Client: Which surface of the bacterial regulatory protein RecX does my nanobody cover?

Target: MTEEEPSYAQALQKAFRALAARDRSEREIRTRLKTGKFDDATVDSVVKRLYELGYLDDVAVARRWVRNLAVERLMSDRRIGVRLSDRGLDREVIRASLEEVRREISEAAAVRKILRREIGRTPLPAGTKERQKMVRRLMGLGFPPEAVFDNIREIGNEEEDIP

Starting nanobody: QVKLQQSGGGLVQPGGSLRLSCAASESVFRIPQMGWYRQAPGNQRELVATILLVPIILYADSVKGRFTISRDNAKNTVYLQMNNLEPGDTAVYYCNLIALARPGRFGDYWGQGTQVTVSS

Consultant: Mainly the target's helical stretch from Y8 to A20, plus Y55 in a loop. Both chains are numbered sequentially, without antibody numbering. All structures and binding changes here come from a model's prediction of each variant's interface, not from measurement.

Client: Step 1 swaps L53V in CDR2 and F106L in CDR3. Binder L53 grazes target Y55, while F106 rests on target L19, A20 and Y55. Does the pair gain affinity?

Consultant: Yes, predicted affinity improves, and this becomes the reference. V53 brushes target F16 and L53, L106 keeps the phenylalanine's partners, and binder R105 gains contacts with target A21 and R22. Leucine may fit that hydrophobic patch better, but neither swap is isolated.

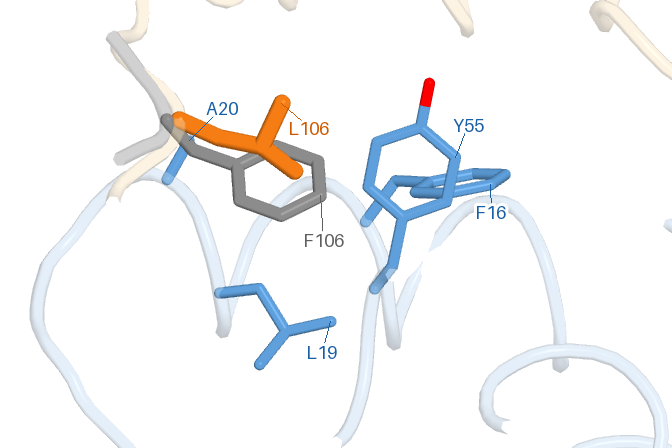
F106L beside target F16, L19, A20 and Y55, with the old side chain gray, the new orange and target residues blue. Each close-up shows one of several predicted models, with close polar atoms joined by dashes; a bond that most other predictions lack is treated as absent in the text.

Client: Step 2 is G104Y with D108N, both in CDR3. G104 skims target R64, and D108 forms a salt bridge with target R17. Is it worth synthesizing for tighter binding?

Consultant: Probably not; predicted binding looks unchanged. Y104 lies against R64, while N108 only brushes target A20, and binder N96 loses its hydrogen bond to R17. Either the bridge matters little or the tyrosine compensates.

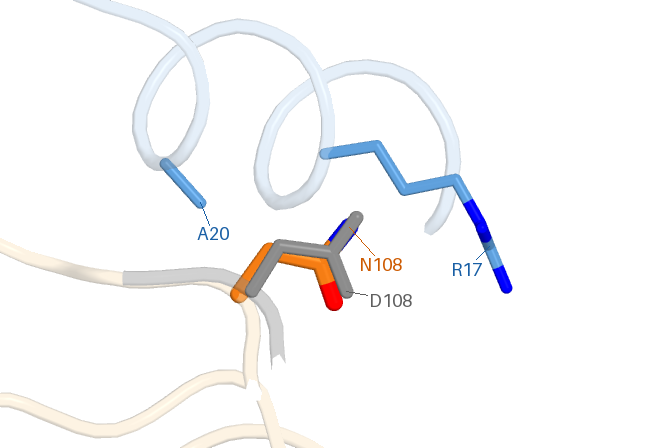
D108N with target R17 and A20.

Client: Step 3 combines G104N and R105S. G104 grazes target R64; R105 hydrogen-bonds to the backbone of target A20 and A21 and touches R22 and D23. Describe the change in predicted affinity.

Consultant: It holds steady. N104 still just grazes R64, and S105 has no lasting contact, so the arginine seems dispensable.

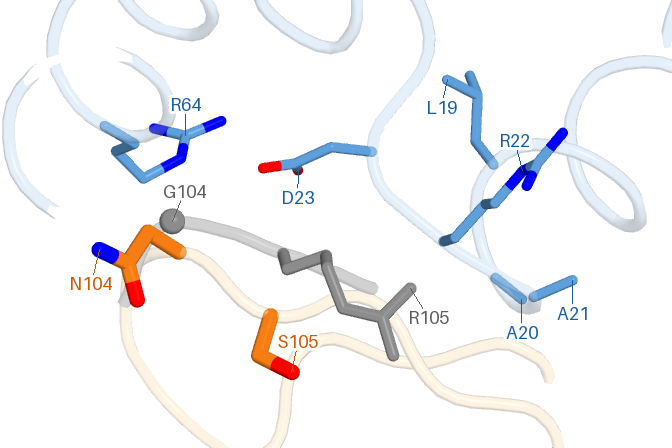
R105S and G104N near target L19 to D23 and R64.

Client: Step 4 replaces that same arginine alone, with R105N. Is this a gain-of-affinity swap?

Consultant: No, predicted affinity is unchanged. N105 merely brushes target D23, which strengthens the inference that the arginine's contacts add little.

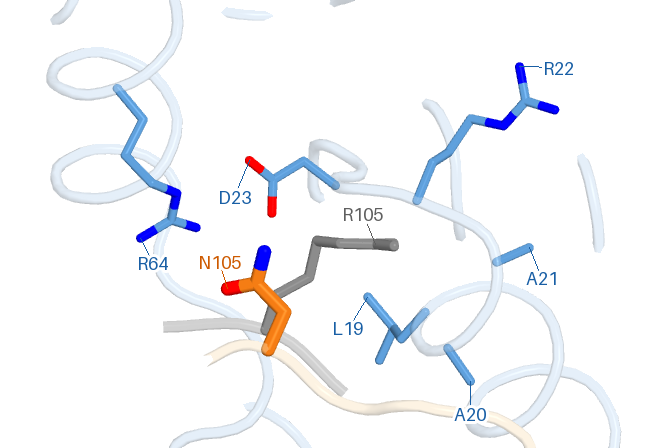
R105N near target L19 to D23 and R64.

Client: Step 5 is G104A with D108Y, replacing the glycine near target R64 and the aspartate bridging to target R17. Is it worth making?

Consultant: No, it is predicted to bind worse. A104 still skims R64. Y108 hydrogen-bonds to R17 and presses on it and target A20, while binder N96 loses its bond to R17. The ring may crowd this spot, though the alanine could contribute.

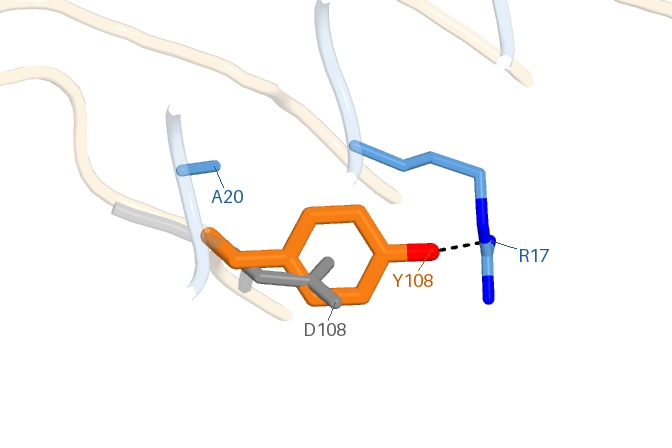
D108Y with target R17 and A20.

Client: Step 6 pairs Q33Y in CDR1, where the glutamine rests on target Q13, with D108W at the R17 bridge. How does predicted affinity respond?

Consultant: It falls. Y33 keeps Q13 and hydrogen-bonds to R17, W108 lies against target R17 and A20, and binder N96 again loses its bond. Both variants with a ring at 108 fare worse, suggesting bulk is unwelcome, although each carries another swap.

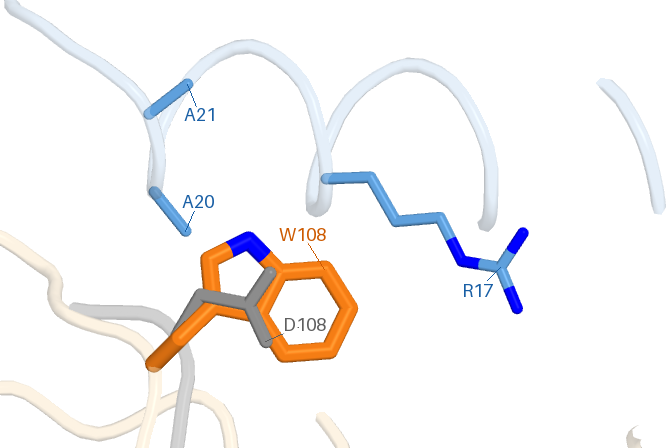
D108W with target R17, A20 and A21.

Client: Step 7 is Q33M with R105E. Q33 touches target Q13, and R105 meets target A20 to D23. Is there a gain in affinity?

Consultant: No, predicted affinity stays level. M33 reaches both Q13 and R17 on the target, while E105 makes no stable contact. Even reversing the charge at 105 appears tolerable.

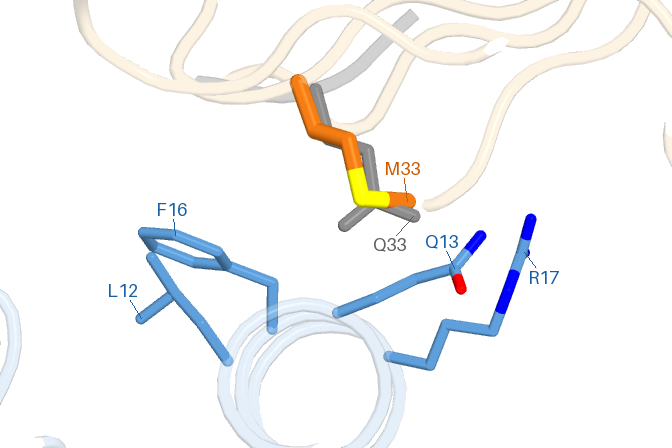
Q33M with target L12, Q13, F16 and R17.

Client: Step 8 brings P32R and G104P. In CDR1, P32 sits against target F16 and Y55; G104 skims target R64. Should I synthesize it?

Consultant: No, predicted binding is far worse. The model finds no reliable placement, so new contacts can't be read. A long, charged arginine may suit the aromatic patch poorly, or proline may distort CDR3.

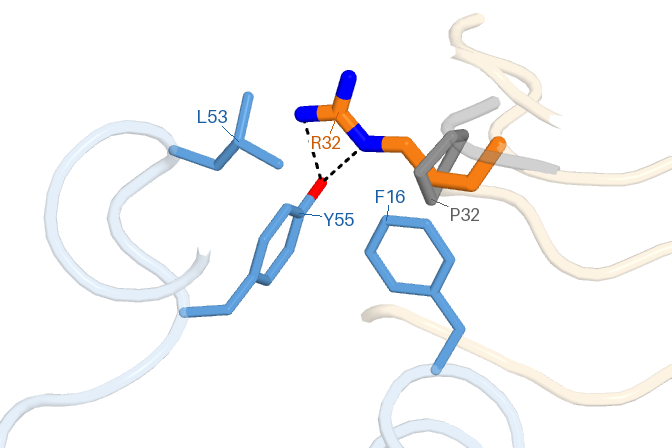
P32R with target F16, L53 and Y55.

Client: Step 9 is I98A with L106K, both in CDR3. I98 contacts target F16 and A20, and L106 covers target L19, A20 and Y55. What happens to predicted affinity?

Consultant: It drops sharply. A98 makes only glancing contacts. K106 keeps A20 and forms a salt bridge with target D23, but leaves L19 and Y55. Lost hydrophobic coverage probably outweighs the new charge pair, though the blame can't be divided.

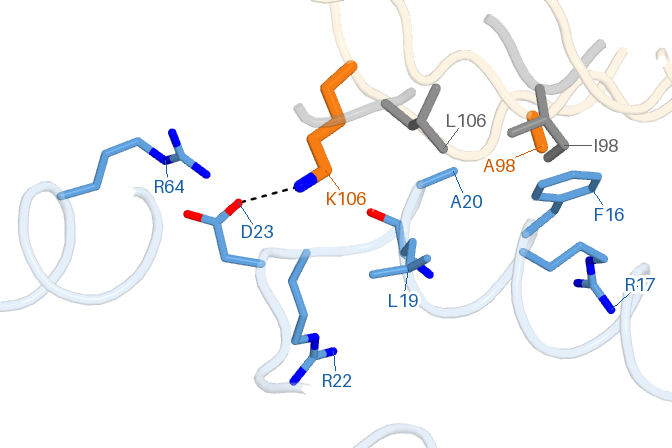
L106K and I98A near target F16, R17, L19, A20, R22, D23 and R64.

Client: Step 10 combines L58M in CDR2, where the leucine touches target A9 and Q10, with L106V on the target's L19, A20 and Y55 patch. Does affinity improve?

Consultant: No, predicted affinity is much lower. M58 adds target Q13 and V106 keeps the same partners, so the contacts don't readily explain it. Shorter valine may fill the patch poorly, but methionine could also be responsible.

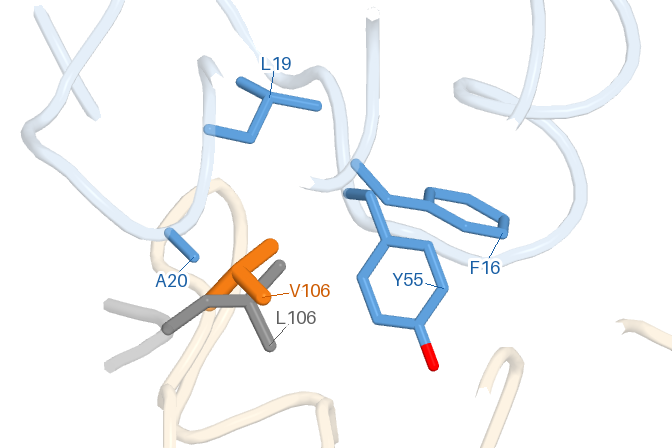
L106V with target F16, L19, A20 and Y55.

Client: Step 11 is V54L in CDR2, where the valine leans on target R49. Is that worth synthesizing?

Consultant: Probably not; expected binding is about the same. L54 only grazes R49, so a larger hydrophobic group seems to offer this charged neighbor nothing.

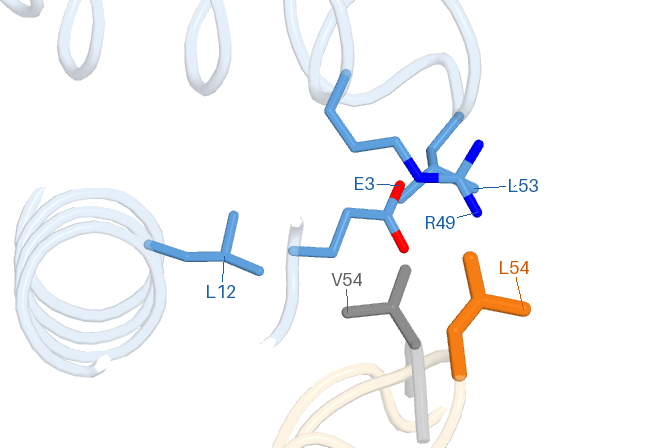
V54L near target E3, L12, R49 and L53.

Client: Step 12 is V28I with Q33M, both in CDR1. V28 has no persistent target contact, and Q33 touches target Q13. Describe the predicted change.

Consultant: Predicted affinity holds steady. I28 stays out of contact, and M33 again adds target R17 without apparent benefit.

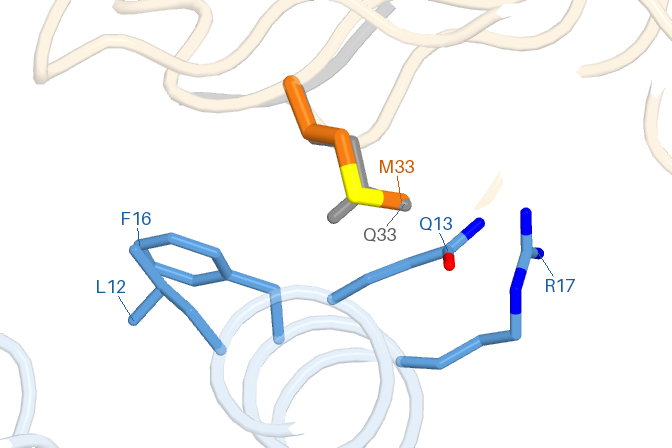
Q33M beside target L12, Q13, F16 and R17.

Client: Step 13 is R30W in CDR1. The arginine hydrogen-bonds to the backbone of target L53. Is this a gain-of-affinity swap?

Consultant: No, it greatly reduces predicted affinity, leaving no dependable bound arrangement. This single swap shows that 30 is sensitive. Perhaps the rigid ring can't fit where a flexible arginine reaches the backbone.

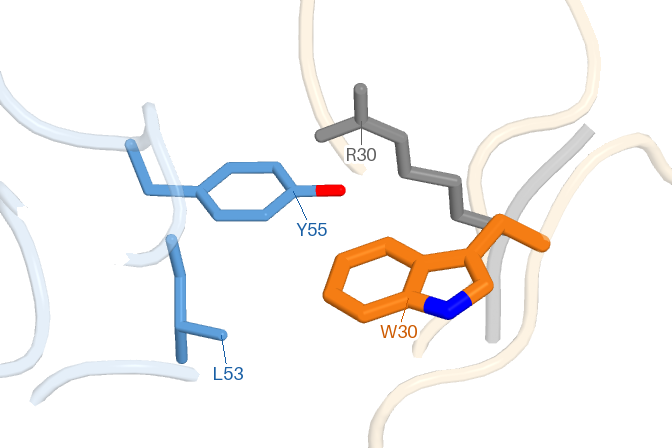
R30W with target L53 and Y55.

Client: Step 14 pairs V54D with G107A. V54 leans on target R49, and G107, in CDR3, skims target A20. Is it worth making?

Consultant: Yes, likely; predicted binding improves, making this the new reference. D54 forms a salt bridge with R49, A107 still skims A20, and CDR2 gains contacts with target A9, Q13 and L53. Binder R30 loses its backbone bond. Complementing the charge of R49 is the plausible reason, though the alanine isn't tested separately.

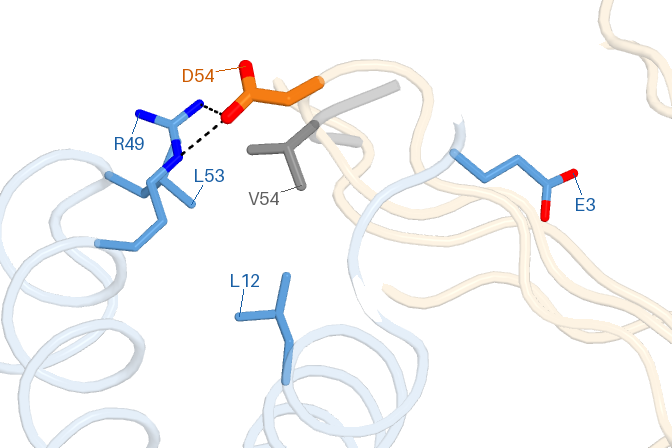
V54D near target E3, L12, R49 and L53.

Client: Step 15 is R105S alone. R105 now bonds to the backbone of target L19 and A21, touches R22 and forms a salt bridge with D23. How does predicted affinity change?

Consultant: It barely moves. S105 hydrogen-bonds to D23, and binder I98 and L106 shed some contacts. As before, the arginine looks more important than it seems to be.

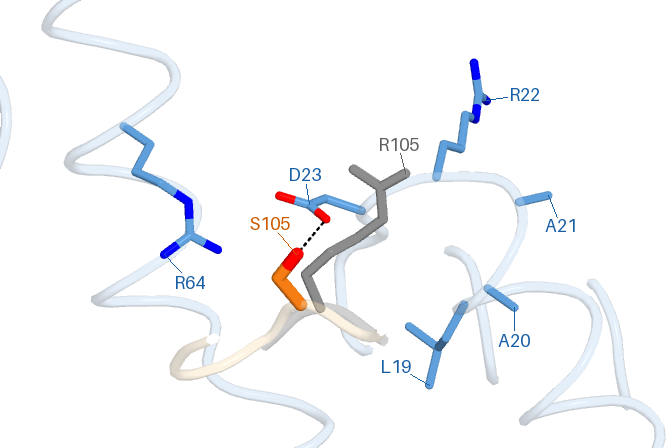
R105S near target L19 to D23 and R64.

Client: Step 16 is D108A. The aspartate bridges to target R17 and rests on A20. Does this gain affinity?

Consultant: Yes, predicted affinity improves, and it becomes the reference. A108 only brushes A20. Binder N96 loses its bond to R17, while R30 regains its bond to the backbone of target L53. A small side chain may let the nanobody settle better, which fits asparagine being neutral and the rings faring worse in their paired swaps.

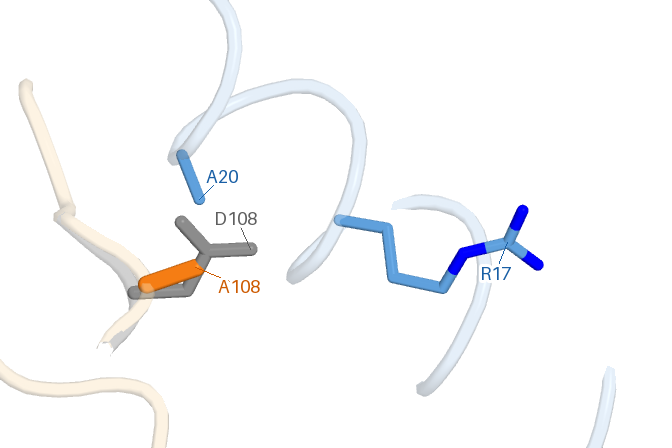
D108A with target R17 and A20.

Client: Which design is best overall?

Consultant: That one, carrying L53V, V54D, F106L, G107A and D108A. It has a confidently modelled interface and is predicted to bind far better than the start.

Final nanobody: QVKLQQSGGGLVQPGGSLRLSCAASESVFRIPQMGWYRQAPGNQRELVATILVDPIILYADSVKGRFTISRDNAKNTVYLQMNNLEPGDTAVYYCNLIALARPGRLAAYWGQGTQVTVSS

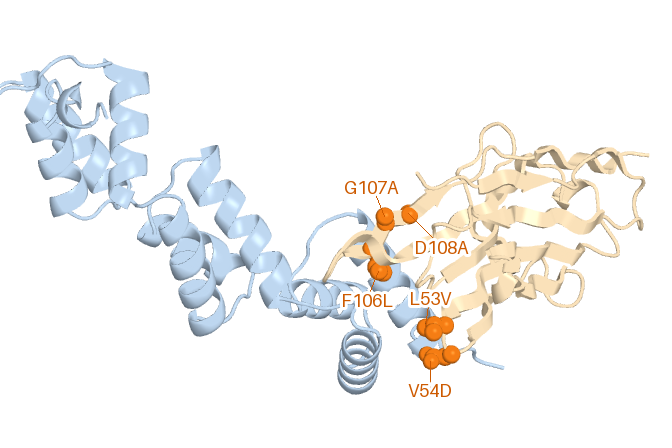
The final complex, with the target pale blue, the binder pale orange and side chains that differ from the start as orange spheres.

Client: What does this target want from a binder?

Consultant: The predictions favor hydrophobic coverage of target F16, L19, A20 and Y55, supplied by binder P32, I98 and L106, with L52, V53, I56 and L58 extending the contact toward target Y8 and A9. Around that core, they favor aspartate at binder 54 facing target R49, arginine at 30, and a small alanine at 108. Binder 105 tolerates varied polar side chains, and 33 accepts methionine.

They argue against tryptophan at 30 and, less firmly because the swaps come in pairs, rings at 108, charge or shorter side chains in the hydrophobic core, proline at 104 and methionine at 58. An extra contact or salt bridge does not by itself promise better predicted binding.